Client: The target is a TfoX N-terminal domain-containing protein.

Target sequence: MAVSEDYITYLRDQLADLGEITGKKMFGGYGFFHEGKMFAMVGHGAFRLKVDDTNRQDFVDRGMEPFHSGGKKKGMPYWEVPVEVIEDRAELTRWARKSVAIAHSA

Starting binder: SDEAFEAVQEFFEEHEDDEAFADIIKELLELVRKARNVEELFSLIIDKAEKDGEDPEAVLRFFYELVIDNKEDAEEAQEFRRIYERRLRRYRRR

Predicted starting complex, target first:
Amino acid sequence: MAVSEDYITYLRDQLADLGEITGKKMFGGYGFFHEGKMFAMVGHGAFRLKVDDTNRQDFVDRGMEPFHSGGKKKGMPYWEVPVEVIEDRAELTRWARKSVAIAHSA
Amino acid sequence: SDEAFEAVQEFFEEHEDDEAFADIIKELLELVRKARNVEELFSLIIDKAEKDGEDPEAVLRFFYELVIDNKEDAEEAQEFRRIYERRLRRYRRR
């Protein structure tokens, strides 16, 4: 087991205000889906949300940046969410709603 | 098609040292280096996911989104999407 089932349960509870979400095992971790679109994952020990130009600043403001954010390429589209956001259900919901919207616009 | 596949190879080689996704990138790069074209690559990804006890559609979707979000060439992106959709349909008929 690469990721704790207790942690996945906690995350799903913290995300409950999004409505129905589903999950699937992937890459030794777990993918989170809303209406068939992946918006989040647990991978390499971290909970990550889908990012594009519309929500990138939220992460930058909290000191979270992708490794290849130096301006040449977009890099990996799932960025680590800071723990203080994960633990604040209302704030997590606001961030996750943006990632859900990004996932559906693709 | 060869140009679309070469772009995938370049993407993964440029990100080989990505610490946040290091294990995933290394695993995918092994498959990218083994494959001869995009369609074979998708088949290898599905096979690996099944071998690892993971959901092949989720793994393939993540790989597809990772690549498509970083493609700059519209023609290559459209070809890549067409191949992905075809492979996914074939998988779902199993």

Consultant: All structures and binding outcomes here are computed predictions, not measurements.

Client: The first variant puts A58R and F62Y into the binder. A58 touches target K24 and F33, while F62 rests against target M26, F27, M41 and Y78. What happens?

Consultant: The predicted effect is negative, so the start remains the current lead. No reliable binding arrangement emerges. Either larger side chain may crowd this mostly hydrophobic patch.

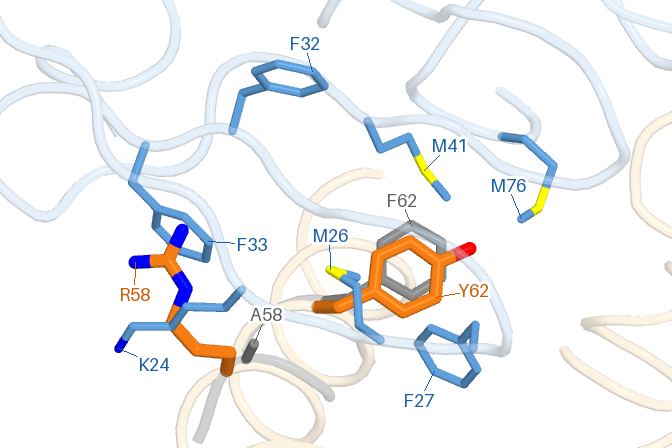
F62Y and A58R are overlaid on the earlier pose near target M26, F27 and F33, with old side chains gray, new ones orange and target residues blue. Throughout, dashed lines are the polar contacts of just the one model drawn; the text follows the consensus of the predictions, so the two can differ.

Client: What about F21W and D69H? Loop residue F21 touches target M41, R48 and M76; D69 has a backbone hydrogen bond with target K74.

Consultant: A predicted gain, and both carry forward. W21 keeps those contacts and adds target F67, while H69 keeps the bond and adds target P77. Both new rings plausibly bury more hydrophobic surface.

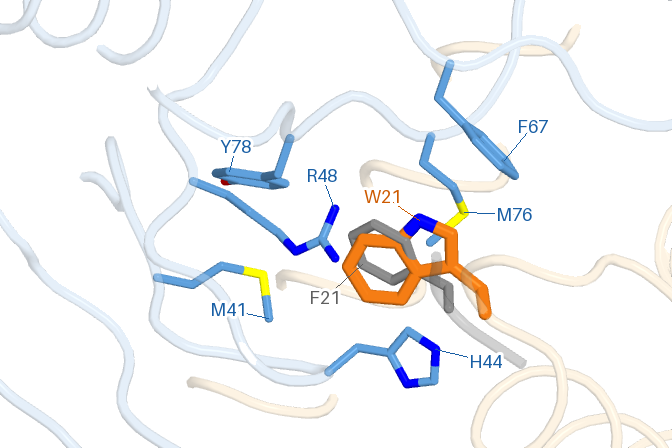
F21W is shown among target M41, R48, F67 and M76.

Client: And H15Q with I24K? H15 hydrogen-bonds to target S69, and I24 leans on target F27.

Consultant: This brings a predicted loss. Q15 has no lasting contact, and binder W21 leaves target F67. The new lysine still touches target F27 and bonds to its backbone, but charge may suit that hydrophobic spot poorly.

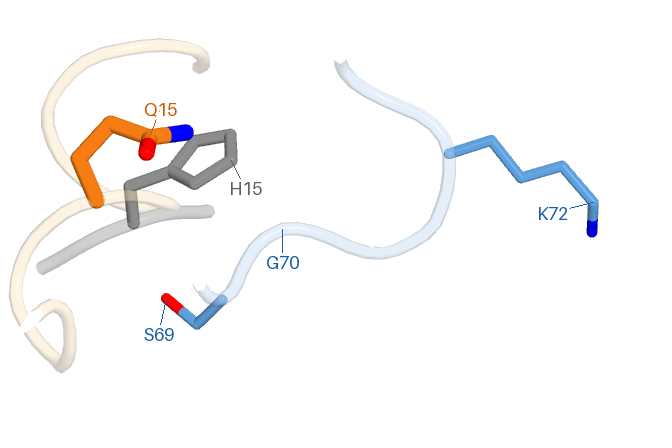
H15Q appears beside target S69, G70 and K72.

Client: How do E14Y, W21T and G53D fare? E14 has no stable partner, W21 touches target M41, R48, F67 and M76, and G53 grazes target K25.

Consultant: Their predicted effect is negative. Y14 reaches target K73 and D53 stays marginal, while T21 has only a backbone hydrogen bond with target H44. Losing the broad ring probably outweighs the additions.

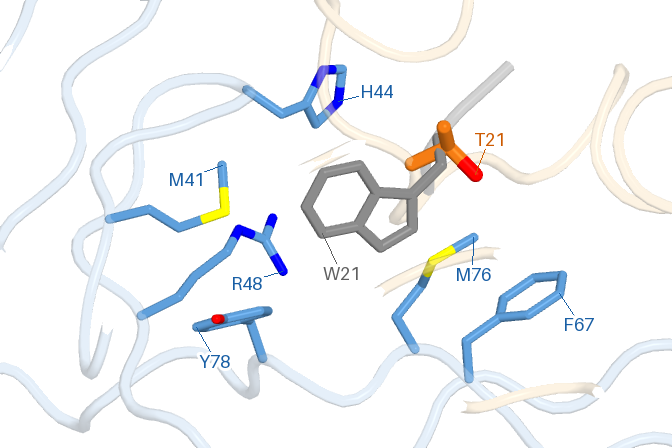
W21T is drawn with target M41, H44, R48 and M76.

Client: Take F62W and L66I, in helix 4. F62 contacts target M26, F27, M41, M76 and Y78; L66 also meets M76.

Consultant: The pair gives a predicted loss. W62 trades target M76 for M38, and I66 adds target P77, but binder D18 and W21 leave target F67. The altered shapes may shift how the binder sits.

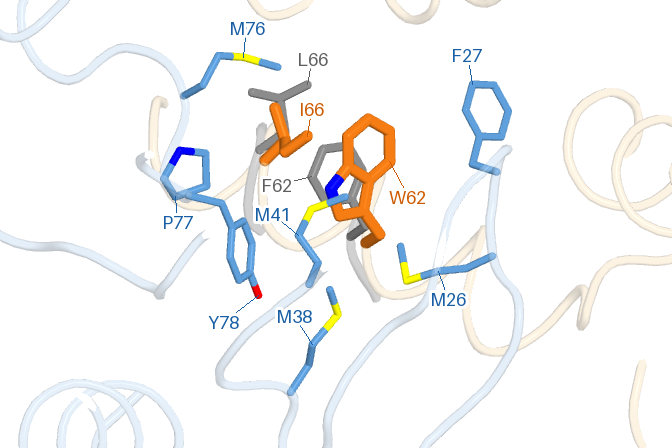
F62W and L66I face target M26, M38, M76 and P77.

Client: What of A58S and E65I? A58 touches target K24, M26 and F33. E65 forms a salt bridge with target K50 and hydrogen-bonds to target Y78.

Consultant: A large predicted loss, with no dependable pose. Isoleucine cannot make those polar bonds, and serine may bury an unpaired hydroxyl.

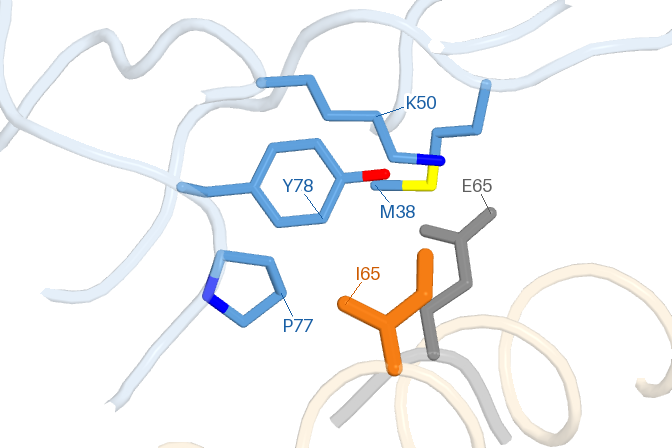
E65I is overlaid on the earlier pose near target K50 and Y78.

Client: Next come H15V, L28I and R61Q. H15 bonds to target S69, L28 touches target F27, and R61 lies near target K37.

Consultant: The predicted effect is positive, making this the current lead. V15 only grazes target M76, I28 keeps target F27, and Q61 hydrogen-bonds to the backbone of target G36 and M38. Exchanging repulsion between positive charges for hydrogen bonds may help, though that replacement is not isolated.

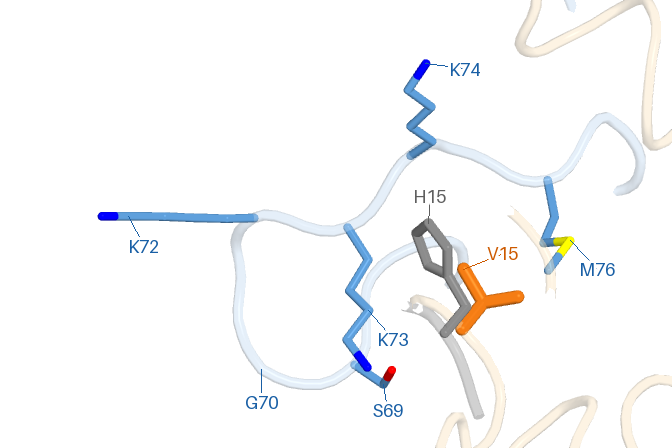
H15V is shown with target S69 and M76.

Client: And D55K with F62M? Loop residue D55 touches target K24 and pairs backbones with target K25. F62 sits against target M26, F27, M38, M41 and Y78.

Consultant: The predicted effect is strongly negative, and the binder cannot be placed with confidence. K55 may repel the target lysines, while methionine lacks phenylalanine's flat, rigid face.

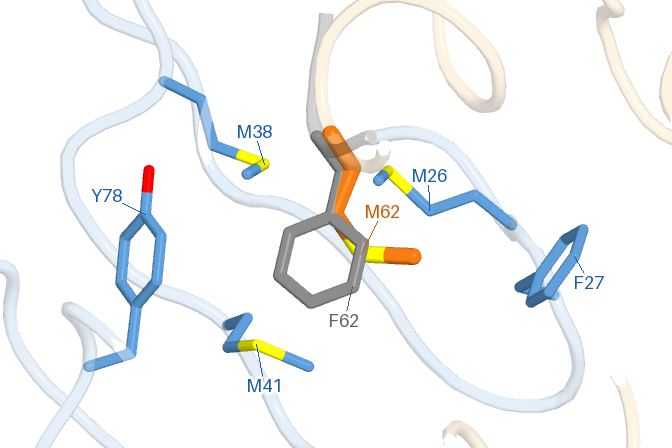
F62M appears among target M26, F27, M38, M41 and Y78.

Client: Consider D23L, E27L, F62Y and R81Y. D23 skims target H44, E27 skims target F27, F62 occupies the same patch, and R81 has no stable partner.

Consultant: Together they bring a large predicted loss. Both leucines and Y81 lack lasting contacts. Y62 keeps its neighbours, but binder W21 loses target M41, R48 and Y78. The added hydroxyl might nudge the binder, though any of the four could contribute.

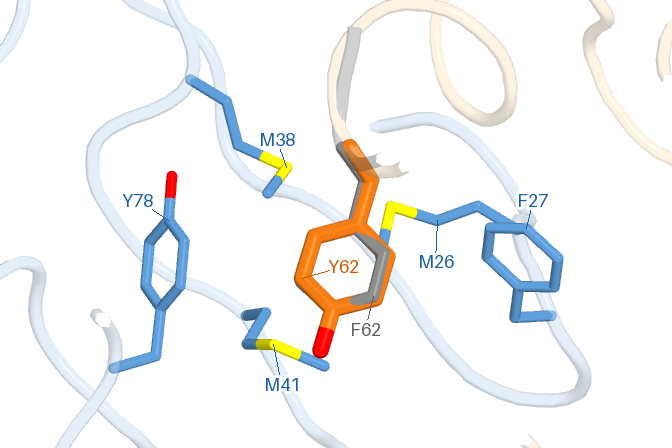
F62Y is drawn against target M26, F27, M38, M41 and Y78.

Client: What about A58I and F62V? A58 meets target K24, M26 and F33, beside the patch under binder F62.

Consultant: The predicted loss is large. I58 loses target M26, and V62 misses target M41 and Y78. Extra bulk at 58 apparently cannot replace the ring's reach.

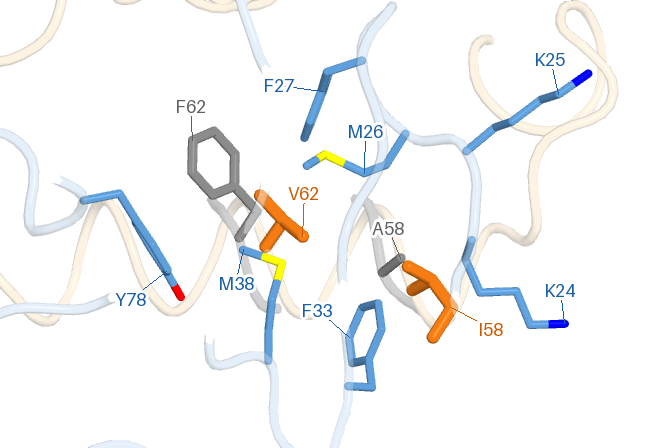
F62V and A58I appear near target K24, M26, F27 and F33.

Client: How about E27Q and V59A? E27, in helix 2, grazes target F27; V59, in helix 4, touches target M26 and F27.

Consultant: A predicted gain, and both stay. Q27 rests on target F27 and hydrogen-bonds to its backbone. A59 keeps only F27, which binder I45 now reaches too. The smaller alanine may let the helices close around that ring.

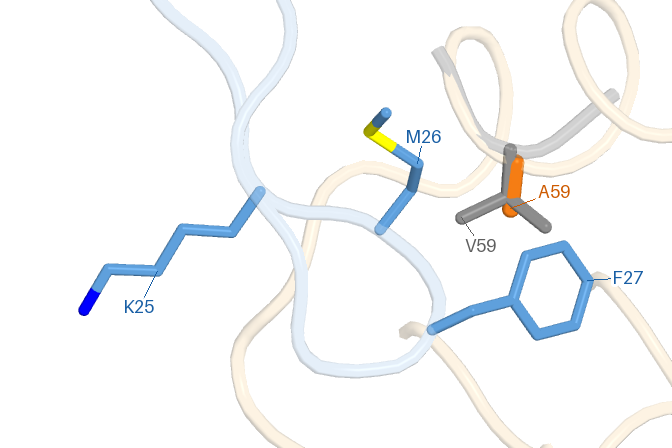
V59A is shown beside target K25, M26 and F27.

Client: Then W21H, Q27S, I45Q and E65A? W21 touches target M41, R48, M76 and Y78. Q27 and I45 flank target F27, and E65 bonds to target K50 and Y78.

Consultant: The predicted effect is sharply negative. H21 hydrogen-bonds to target R48 but loses M41 and Y78. S27 and A65 make only faint contact, and Q45 disengages. Several patches probably weaken at once.

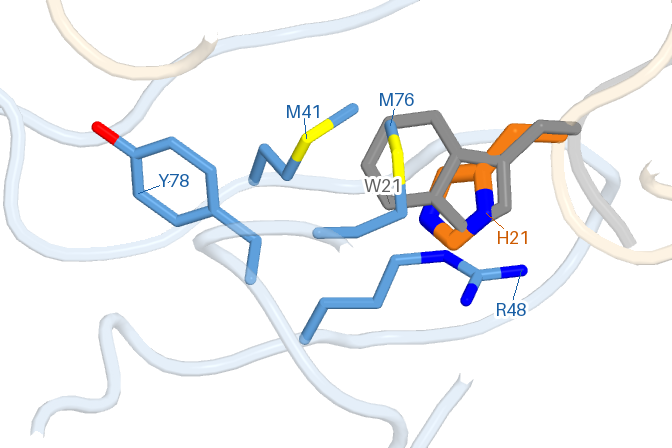
W21H is drawn with target M41, R48, M76 and Y78.

Client: What follows from A20G, F42M, E54D and E65N? A20 has a backbone bond with target R48, and F42 has no stable partner. E54 bonds to the backbone of target F27 and G28, and E65 to target K50 and Y78.

Consultant: A predicted gain carries all four forward. G20 keeps its bond, M42 stays uninvolved, D54 loses the G28 bond, and N65 hydrogen-bonds to both old partners. The salt bridge thus seems dispensable. Binder Q61, L66 and N70 add contacts, but the cause of the gain is unclear.

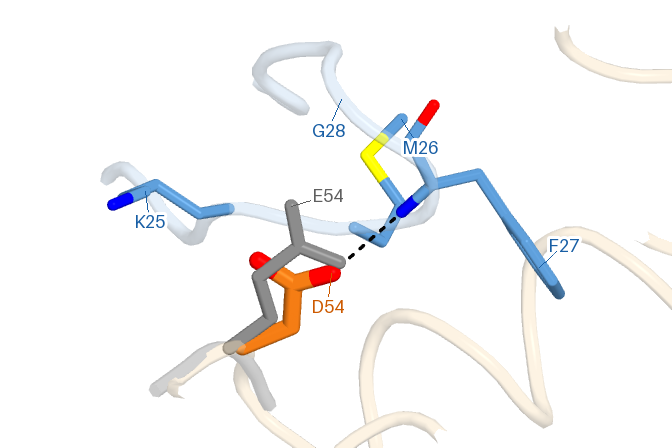
E54D appears alongside target K25, M26, F27 and G28.

Client: And E14Q, A58E and L66N? E14 touches target S69, A58 meets target K24, M26 and F33, and L66 covers target M76 and P77.

Consultant: A large predicted loss results, without a trustworthy pose. A charge in the tight space at 58 and an amide against hydrophobic residues at 66 are both plausible causes.

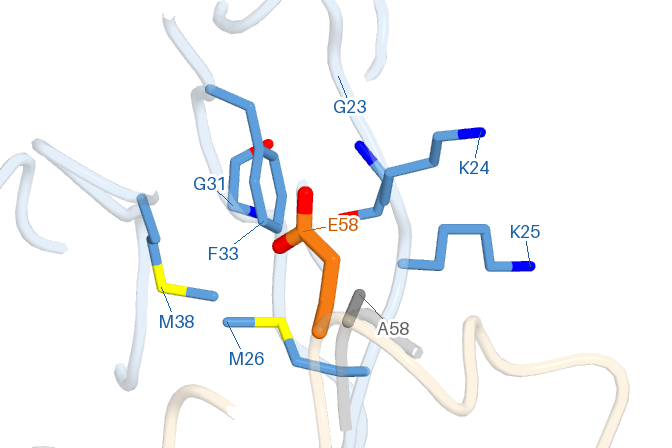
A58E is overlaid on the earlier pose near target K24, M26 and F33.

Client: What do E14D and E19P do? E14, in helix 1, touches target S69; loop residue E19 has a backbone bond with target H44.

Consultant: Their predicted effect is positive, and both join the current lead. D14 forms a salt bridge with target K73. P19 has no lasting contact, but binder D23 and I24 engage target H44. The charge pair may help, as may a loop stiffened by proline.

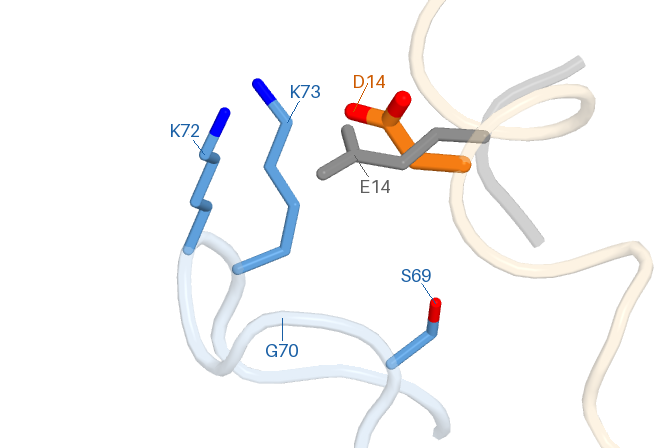
E14D is shown near target S69 and K73.

Client: Take I24R and L66V. I24 touches target F27 and H44; L66 spans target M76, P77 and Y78.

Consultant: That is a predicted loss. R24 trades target H44 for M41 and G43, V66 misses target Y78, and binder D14 loses its salt bridge. Valine may be too short, and arginine's charge poorly placed.

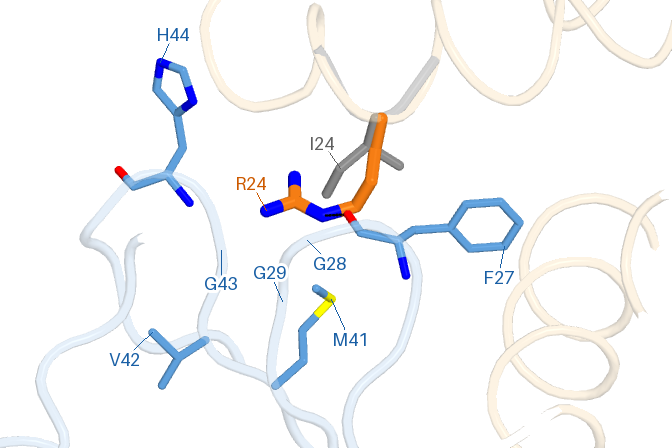
I24R is drawn among target F27, M41, G43 and H44.

Client: How about D23N and D54W? D23 has a backbone bond with target H44. D54 touches target K25 and M26 and bonds to the backbone of target F27.

Consultant: The predicted effect is neutral, so the current lead stands. N23 keeps its bond, while W54 exchanges its hydrogen bond for packing against F27. Added surface may offset the lost polar contacts.

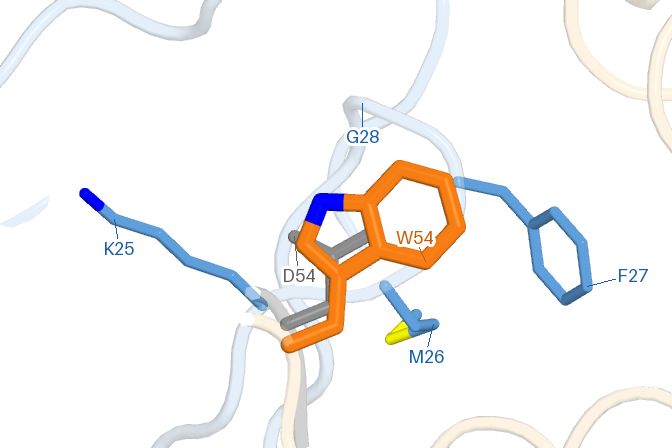
D54W appears beside target K25, M26 and F27.

Client: And L66Y with N70L? L66 lies on target M76, P77 and Y78; N70 bonds to the backbone of target K74 and G75.

Consultant: The predicted loss is large. Y66 loses target Y78, and L70 only brushes its former partners. Leucine's side chain cannot hydrogen-bond, and tyrosine may fit poorly at 66.

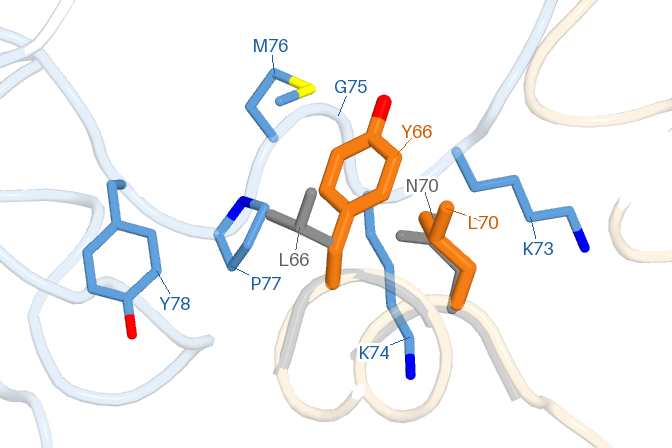
L66Y and N70L face target K74, G75, M76 and P77.

Client: What about D55E and R81Q? D55 has a salt bridge with target K24 and a backbone bond with target K25. R81 grazes target A106.

Consultant: The prediction is essentially unchanged, and neither is kept. E55 loses the salt bridge but retains the K24 contact and backbone bond, while Q81 disengages. Backbone pairing may matter more here than that bridge.

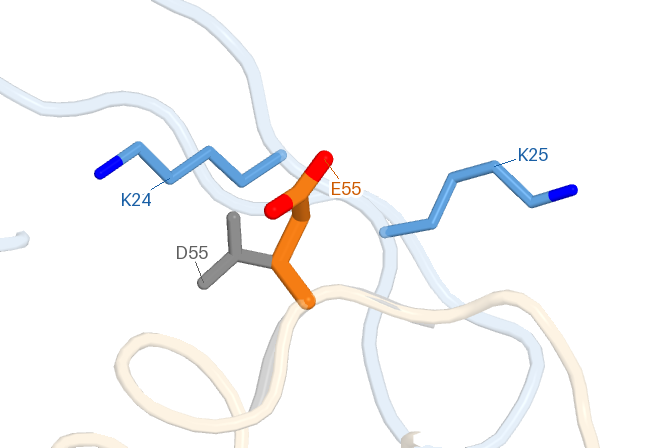
D55E is shown with target K24 and K25.

Client: Which design is best overall?

Consultant: The current lead, reached with E14D and E19P, shows a large predicted gain over the start and a confidently modelled interface.

Its sequence: SDEAFEAVQEFFEDVEDDPGWADIIKQILELVRKARNVEELMSLIIDKAEKDGDDPEAALQFFYNLVIHNKEDAEEAQEFRRIYERRLRRYRRR

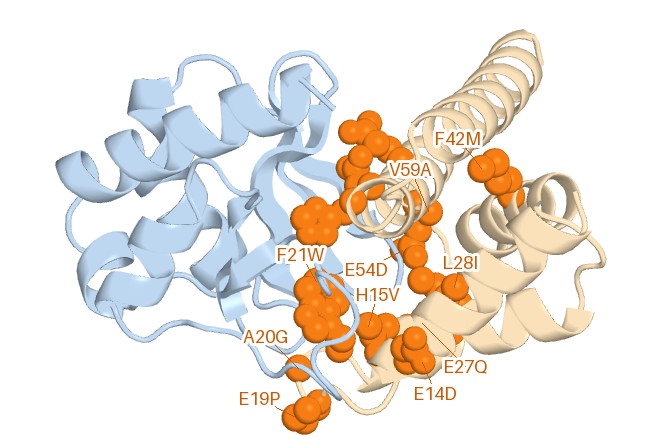
The final complex shows the target in pale blue and the binder in pale orange, with side chains that differ from the start as orange spheres.

Client: What does this target want from a binder?

Consultant: Replacements always come in groups here, so individual preferences are inferences. The predictions favor two aromatic anchors: binder F62 against target M26, F27, M38, M41 and Y78, and binder W21 against target M41, R48, M76 and Y78. They favor small alanines at 58 and 59, leucine at 66, and binder I24, Q27, I28 and I45 surrounding target F27.

Around that core, they favor neutral hydrogen-bonding side chains: binder Q61 and N70 for the target backbone, and N65 for target Y78. Acidic residues at binder 14 and 55 suit target K73 and K24, while position 54 appears tolerant.

They disfavor replacing F62 or L66, shrinking W21, enlarging A58, placing positive charge at 24, 55 or 61, and removing the polar groups at 65 or 70.